# Fitting a minibinder to a PAS domain, swap by swap

How does a small protein grip a surface that is neither all grease nor all charge? The site in question, on a PAS domain-containing protein from Parvibaculaceae, mixes short alanines and oily leucines with histidines, tyrosines and an arginine. A binder has to cover the nonpolar parts without stranding polar groups that would otherwise bond to water.

Every structure and outcome here is a prediction from a structural model, plausible but never checked by measurement.

The target: MSTDDSQRLISGWVYEAMQPEVANAAAAAVSAPLDQVPRQHGPVKLTHVAHAFLAYWWHVRGDKIMPDATDIVIPQLRTLAPYVRYMHWDGDKLIHRLWGSALTEGIGLDLTGHDALAYIPEERRDANRNLFRSLHTHQCGLVVLVRNDSRSEGLMAELTFLPVATGPGKPQRLIGTMQWRRAEGASVVLPIESGKPQELNLEAILFLDLGAGLPDQDLLAGL

The starting 65-residue minibinder: GTYTLEELLDSILKLFAVLNKEDFIELFNIFLDVYEMKENPGLIDEDKVKEYTEKVKAYEEKYRS

Predicted complex (target, then binder):
């Protein structure tokens, strides 16, 4: 087993450089008015789970640009909760405070308490940290599609990231969903494939305009 | 007629763009029940599907501009 295979297995996910044609599509800004929650965001149609969760987040934030942590009531998510992960910053680490059971089933790892950035290759880690921190400074969301080339049938992982406000001096938080899906937005349930590395390629990455505008698209160039 | 599970999910998601806060909670809970049935076909309750169809159609009418 090569060193590259060991790194892929340890990280759980392997990212490759975005292809030029995907980078052009991924750089397109996507905007949603404050009073609307569309399913289609540029080239990406959200799954039912991601769309319903975005609608929940949109609802509980009320008139604010983002909800406070106390507005997020995990029991209200019921059948969506298994697809949710909830993170907070601890210095330069982005720690999973909640990791839904469907995520464990989907990737074969329970990342509760683990740093999300540790699973990104070291040479791309700073760029990804800057991207995720930008969601707080620019008060925007993020949608990421990762194509699973190990499975070849247009299979993708869909990830969403949405900011959550905390009180002064408290760690900032991100929340979102993750699930396997097809290109057209239909969700898929996959069994865990034990011991087999996954070859993942970035298919799309979009900011969501939550009402405060979008950050500089240059943030996507170093991923 | 009675919506399919997929039609129910799609219709509710469209309503989320226009709902007031009070109506969101009921439709969100209906969405969650329908999603559970879609994921677990053995739990499909045709009387609930009929009931939810009627409720969703009423909301569609309420928010028709």
């Amino acid at each position: 087993m090569s060193t590259d295979d060991s790194q892929r297995l340890i990280s759980g996910w392997v990212y490759e450089a975005m292809q030029p044609e995907v980078a052009n599509a991924a750089a397109a800004a996507v905007s949603a008015p404050l009073d609307q929650v569309p399913r289609q965001h540029g080239p990406v149609k959200l799954t039912h789970v991601a769309h319903a969760f975005l609608a929940y987040w949109w609802h509980v934030r009320g008139d604010k640009i983002m909800p406070d942590a106390t507005d997020i009531v995990i029991p209200q998510l019921r059948t969506l909760a298994p697809y949710v992960r909830y993170m907070h910053w601890d210095g330069d680490k982005l720690i999973h405070r909640l990791w839904g059971s469907a995520l464990t089933e989907g990737i074969g790892l329970d990342l509760t308490g683990h740093d999300a950035l540790a699973y990104i290759p070291e040479e791309r880690r700073d760029a990804n940290r800057n991207l995720f921190r930008s969601l707080h400074t620019h008060q925007c969301g993020l949608v990421v599609l990762v194509r699973n080339d190990s499975r070849s049938e247009g299979l993708m992982a869909e990830l969403t990231f949405l900011p959550v406000a905390t009180g002064p001096g408290k760690p900032q938080r991100l929340i979102g969903t993750m699930q396997w899906r097809r290109a057209e937005g239909a969700s898929v349930v996959l069994p865990i494939e034990s011991g087999k590395p996954q070859e993942l390629n970035l298919e799309a990455i979009l900011f969501l305009d939550l009402g405060a505008g979008l950050p500089d698209q240059d943030l996507l160039a170093g991923l | 007629g009675t919506y399919t599970l997929e039609e129910l999910l799609d219709s509710i998601l469209k309503l989320f763009a226009v709902l007031n806060k009070e109506d969101f909670i009921e439709l969100f809970n209906i969405f969650l029940d329908v999603y559970e049935m879609k994921e677990n076909p053995g739990l499909i309750d045709e009387d609930k599907v009929k009931e939810y169809t009627e409720k969703v159609k009423a909301y569609e009418e309420k928010y028709r501009s």

Each design makes one or more swaps in the parent sequence, meaning the best binder so far, and is compared with it. At the outset, the binder's first helix meets the target with Leu9, Asp10, Leu13, Phe16 and Ala17, while its second helix contributes residues from Lys21 to Glu36.

## L13M/A17V/Y35F

Does L13M/A17V/Y35F compromise recognition of the target? Yes, predicted recognition suffers. On the binder's second helix, Phe35 keeps the tyrosine's contact with target Val49 and adds Thr79 and Tyr83. On the first, Met13 loses the leucine's contact with target Ala52, and Val17 lets go of Gln36. Those losses may outweigh the gain, and the parent sequence stays.

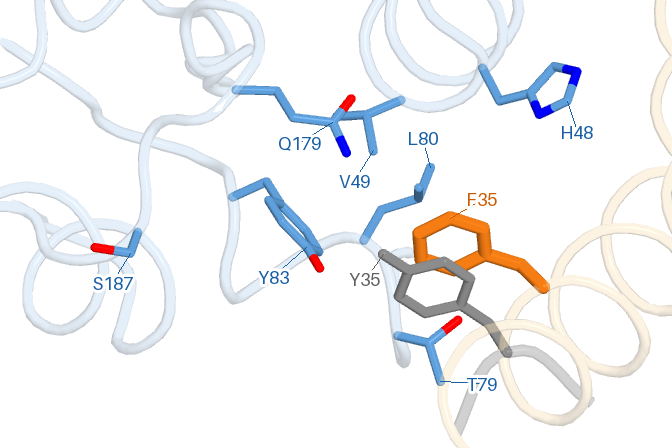
Y35F near target Val49, Thr79 and Tyr83, with the old side chain gray, the new one orange and target residues blue. Each close-up shows one of several predicted models, with close polar atoms joined by dashes; the text goes by what most predictions agree on, which may be fewer bonds.

## F24L

In what direction, if any, would F24L move binding? Sharply downward, the model predicts. The binder's Phe24 lies against Ala55, Tyr56 and His59 on a target helix, and with leucine the binder finds no convincing placement. Leucine is also oily, so the missing ingredient is probably the broad, flat ring. Phe24 stays.

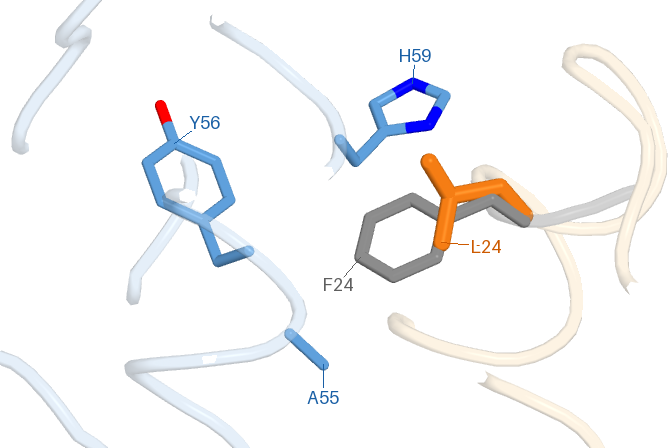
F24L overlaid on the parent's pose, beside target Ala55, Tyr56 and His59.

## F24T

Would you expect F24T to destabilise the complex? Yes, it is likely much less stable, and the swap is dropped. The model cannot settle on a bound arrangement. Small and partly polar, threonine seems ill equipped to span target Ala55, Tyr56 and His59 as the ring does.

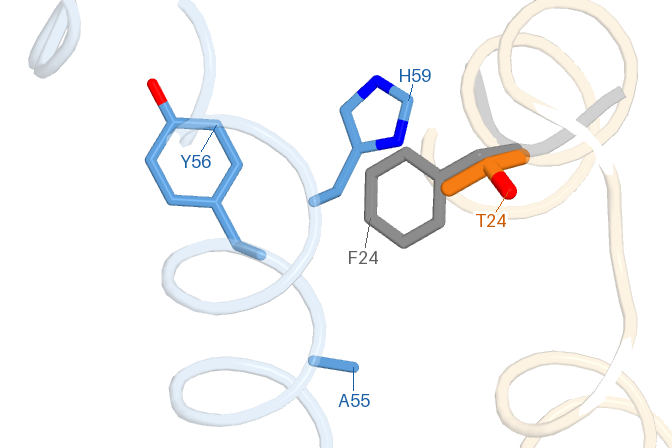
F24T overlaid on the parent's pose, with target Ala55, Tyr56 and His59.

## L9F/F28L/E39R

Does L9F/F28L/E39R compromise recognition? Yes, severely, according to the model, which can no longer place the binder reliably. In the parent sequence, which stays, Leu9 touches target His48, Phe28 rests against Tyr56, Leu77 and Leu80, and Glu39 only grazes Tyr83. Shrinking Phe28 could leave a hydrophobic gap, but the added bulk and the charge reversal are also suspects.

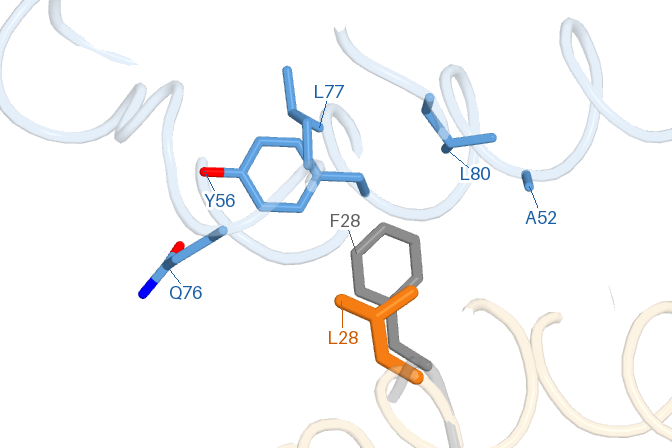
F28L overlaid on the parent's pose, near target Tyr56, Leu77 and Leu80.

## K21P/F24I

Which way would K21P/F24I move binding? Far downward in the prediction, so neither swap is kept. Both original residues touch target His59, and the new design has no dependable docking position. Isoleucine lacks the ring, like the earlier replacements for Phe24, while proline might disturb the beginning of the binder's second helix.

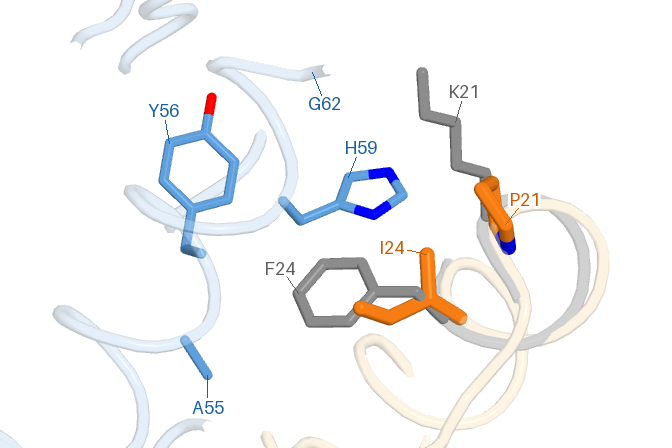
K21P/F24I overlaid on the parent's pose, by target Ala55, Tyr56, His59 and Gly62.

## L9F/L13R/F28K

Would you expect L9F/L13R/F28K to destabilise the complex? Yes, the predicted loss is large, and the design is set aside. Binder Leu9 and Leu13 normally cover target His48, and Phe28 meets Leu77 and Leu80. No clear binding mode survives, perhaps because positive charges now occupy positions where nonpolar side chains lay against the target.

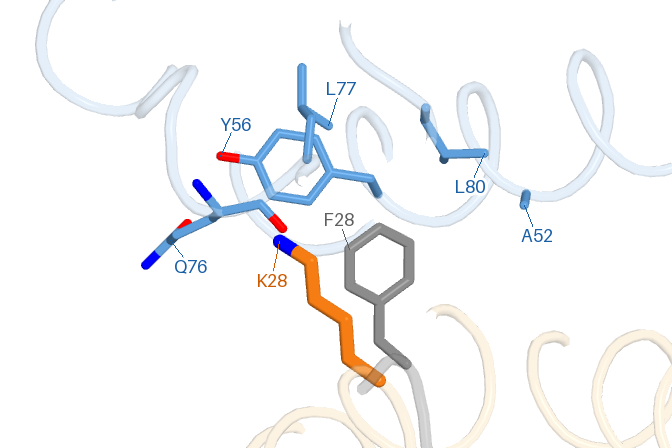
F28K overlaid on the parent's pose, near target Tyr56, Leu77 and Leu80.

## L13Y/A17H/Y35I

Does L13Y/A17H/Y35I compromise recognition? Yes, predicted recognition falls steeply and the placement becomes uncertain. Larger rings replace binder Leu13, beside target His48, His51 and Ala52, and binder Ala17, beside Gln36. Meanwhile, the ring over target Val49 disappears. Crowding at one spot or lost coverage at the other could be responsible. The parent sequence stands.

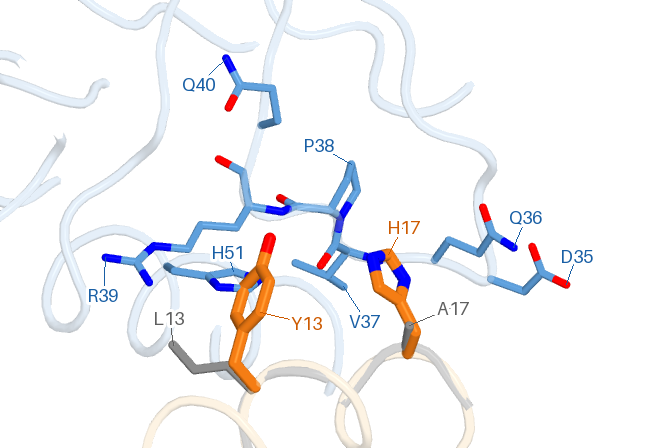
L13Y/A17H overlaid on the parent's pose, near target Gln36, Arg39 and His51.

## A17P/F28W

In what direction would A17P/F28W move binding? Strongly downward, as modelled, with no trustworthy complex emerging. Proline may distort the first helix where it meets target Gln36. Tryptophan keeps position 28 aromatic but may be too big for the space by target Tyr56, Leu77 and Leu80. Both swaps are discarded.

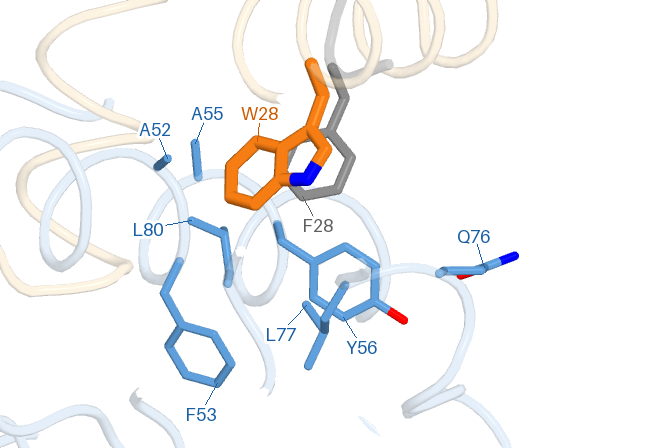
F28W overlaid on the parent's pose, among target Ala52, Tyr56, Leu77 and Leu80.

## L9K/D33E/E36R

Would you expect L9K/D33E/E36R to destabilise the complex? Yes, probably by a lot, and the parent sequence remains. Binder Asp33 forms a salt bridge with target Arg78, and Glu36 touches neighbouring Thr79. A new arginine there could repel Arg78, while lysine makes a polar replacement for Leu9 against His48. With no reliable bound structure, the causes cannot be separated.

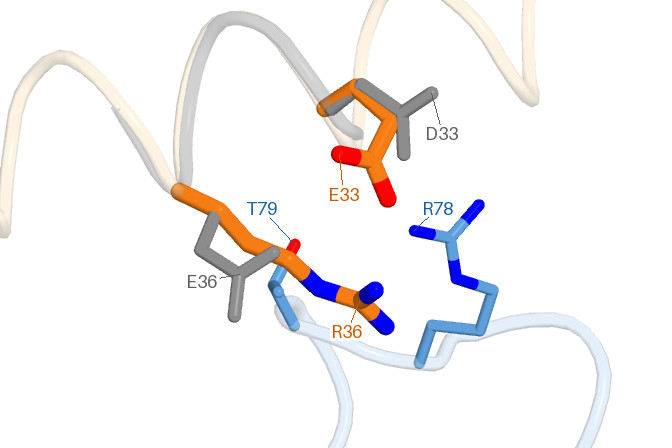
D33E/E36R overlaid on the parent's pose, beside target Arg78 and Thr79.

## F31M

Does F31M compromise recognition? Yes, this swap alone is predicted to damage it badly, leaving the binder's position unresolved. Binder Phe31 sits against target His48 and Ala52. Flexible methionine apparently cannot stand in for a rigid ring there, so it is not adopted.

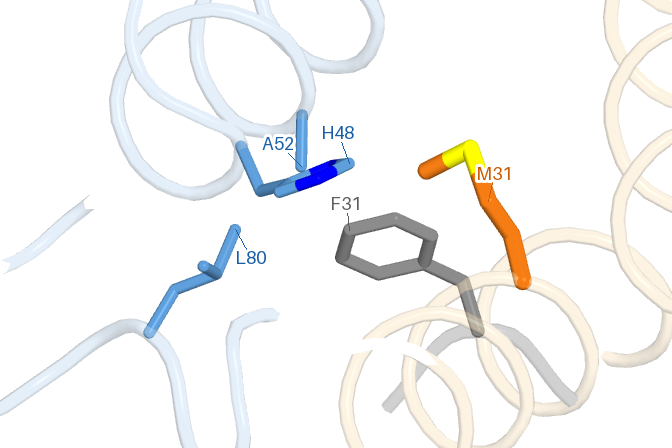
F31M beside target His48, Ala52 and Leu80.

## A17M/F24M/E36I

Which way would A17M/F24M/E36I move binding? Far downward, says the model, which finds no persuasive fit. The design lengthens the side chain by target Gln36, removes an acid by Thr79 and again takes away the ring over Ala55, Tyr56 and His59. Given the single swaps at Phe24, that last change could suffice. None is retained.

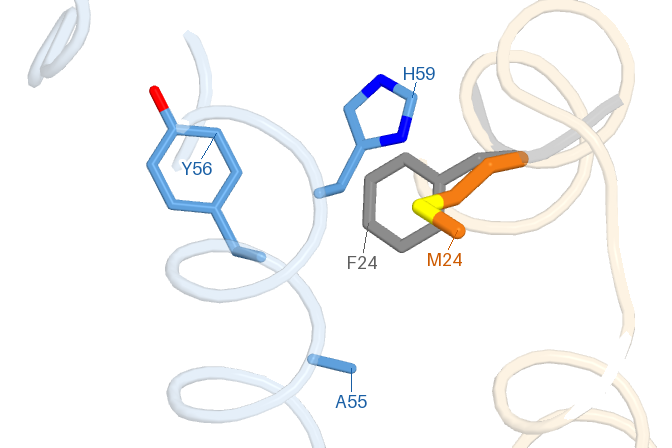
F24M overlaid on the parent's pose, against target Ala55, Tyr56 and His59.

## F31Y/Y35F

Would you expect F31Y/Y35F to destabilise the complex? No, the complex is likely stabilised, and this becomes the parent sequence. In effect, a hydroxyl moves from one ring of the second helix to another. Tyr31 keeps the contact with target Ala52, reaches Leu80 and hydrogen bonds to His48, including its backbone. Phe35 spreads beyond target Val49 to His48, Thr79, Leu80 and Tyr83.

Elsewhere, binder Leu32 gains target Leu77, though Asp10 loses its hydrogen bond to His48 and Leu13 loses Ala52. The hydroxyl seems well placed at position 31 and dispensable at 35, but neither swap is tested alone.

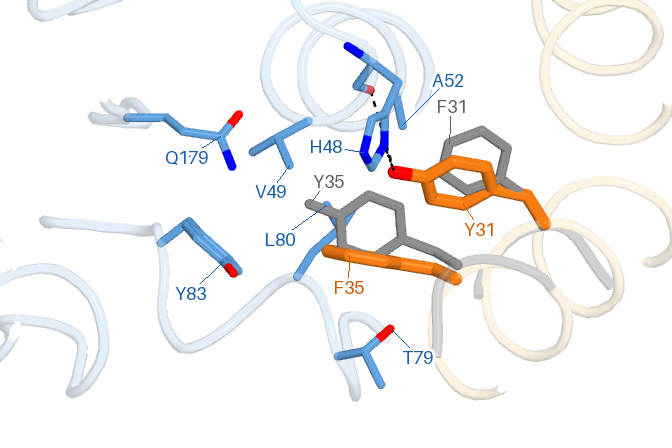
F31Y/Y35F among target His48, Val49, Ala52, Thr79, Leu80 and Tyr83.

## F16Y/Y31V

Does F16Y/Y31V compromise recognition? Yes, the predicted drop is large, and no firm placement remains. Valine gives up Tyr31's ring and its hydrogen bonding to target His48. Tyr16 brings a hydroxyl toward target Ala52 and Ala55, whose methyl groups cannot bond to it. Either could hurt, and the parent sequence is unchanged.

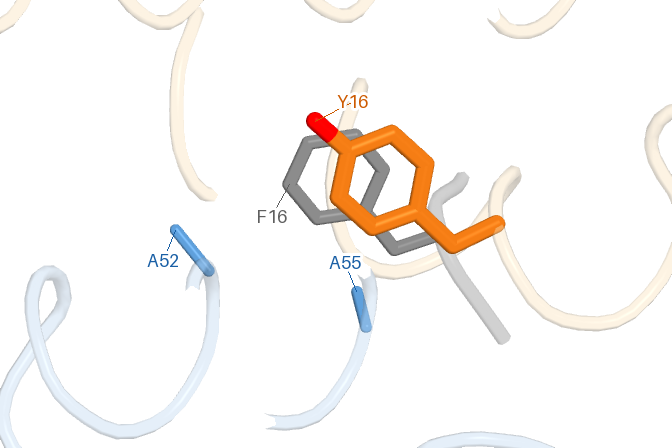
F16Y beside target Ala52 and Ala55.

## A17V

In what direction would A17V move binding? Upward, in the prediction, and the swap is carried forward. In the parent sequence, Ala17 only brushes target Gln36 and Val37. Valine settles against both and makes a backbone-to-backbone hydrogen bond with Val37, while binder Lys21 gains contact with target Gly62. A little extra bulk seems to close a gap. The same swap made no lasting contact in the first design, so its surroundings appear to matter.

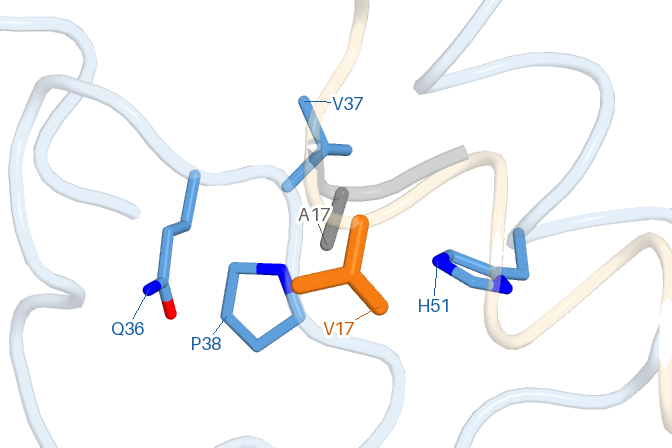
A17V near target Gln36, Val37, Pro38 and His51.

## L9I/L13M/I25P

Would you expect L9I/L13M/I25P to destabilise the complex? No, it is likely more stable, giving a new parent sequence. Ile9 keeps the contact with target His48, and Pro25 the one with His59. Met13 gives up the leucine's contact with target Arg39 but holds His48 and His51, and its backbone hydrogen bonds to His51. Binder Val17 loses its backbone bond to Val37. With one bond traded for another, the contacts do not clearly explain the gain, and no single swap can claim it.

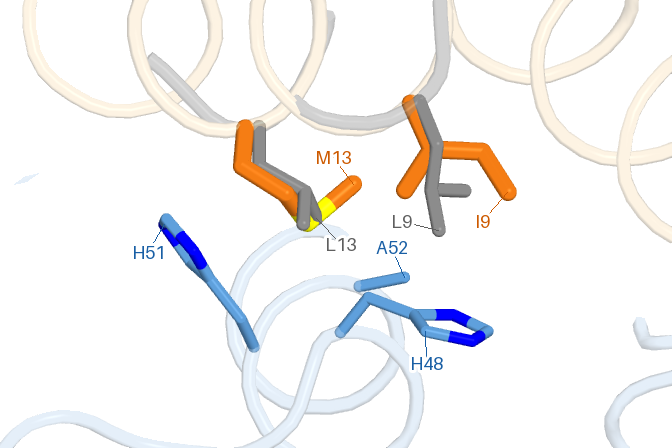
L9I/L13M by target His48, His51 and Ala52, with the old binder overlaid on the new pose.

## M13Q/K38A

Does M13Q/K38A compromise recognition? Yes, the model predicts a heavy loss, so both swaps are dropped. Gln13 touches target Arg39 and His51 but loses Met13's contact with His48 and its hydrogen bond to His51. Ala38 gives up the lysine's faint contact with His48. Binder Tyr31, Leu32 and Phe35 also lose packing against target His48, Leu77 and Leu80, respectively. A polar amide at position 13 may unsettle the wider interface, though K38A could contribute.

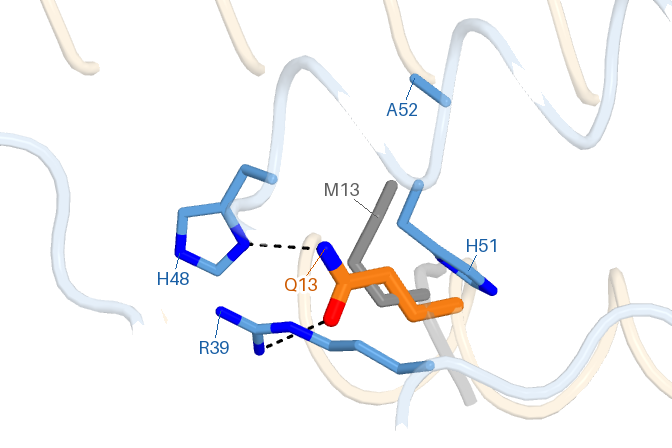
M13Q near target Arg39, His48, His51 and Ala52.

## I9R/V17R/L19I

Which way would I9R/V17R/L19I move binding? Steeply downward, as predicted, with no credible docking. Long, charged arginines replace binder Ile9, against target His48, and Val17, which by now only skims His51. They seem likelier culprits than the mild swap at Leu19, a loop residue with no consistent target contact. The parent sequence stays.

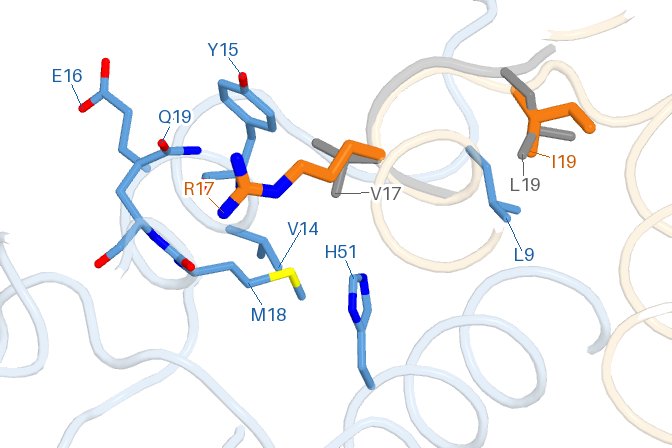
V17R/L19I overlaid on the parent's pose, near target Tyr15, Met18 and His51.

## What this target wants

The best design carries L9I/L13M/A17V/I25P/F31Y/Y35F. Its predicted binding is far better than that of the starting binder, and its interface is modelled with confidence.

Its sequence: GTYTLEELIDSIMKLFVVLNKEDFPELFNIYLDVFEMKENPGLIDEDKVKEYTEKVKAYEEKYRS

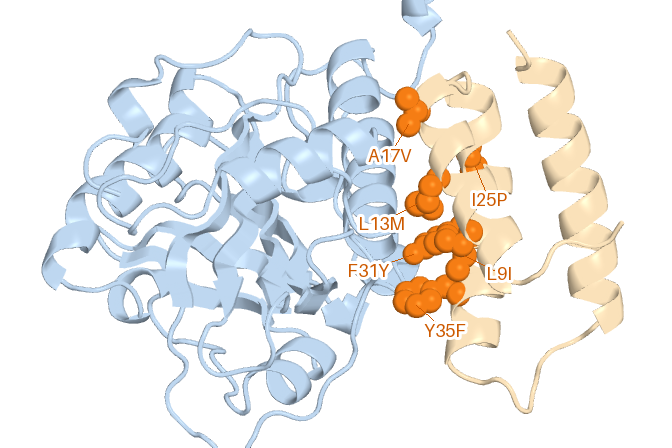
The final complex, with the target pale blue, the binder pale orange and side chains that differ from the start as orange spheres.

The predictions favor a row of aromatic rings on the binder's second helix. Phe24 covers target Ala55, Tyr56 and His59, and Phe28 meets Tyr56 and Leu80. Tyr31 offers both a ring and a hydrogen bond to His48, and Phe35 spans His48, Val49, Thr79, Leu80 and Tyr83. Single swaps support the need for a ring at 24 and 31, whereas the evidence at 28 and 35 comes from combinations.

Around those rings, the model favors nonpolar side chains: Ile9 and Met13 at the target's histidines, Phe16 over its alanines, and Leu32 by its leucines. Valine helps at position 17 when introduced alone, although its contacts later fade, and Pro25 is tolerated beside His59. The acidic Asp33 and Glu36 both form salt bridges with target Arg78 in the final model.

The predictions argue against removing the rings at 24 or 31 and, less directly, against resizing Phe28, making position 13 polar, or putting positive charge at 9, 13, 17, 28 or 36. They also warn against writing off a swap because of its company: every swap in the first, rejected design ends up in the best one.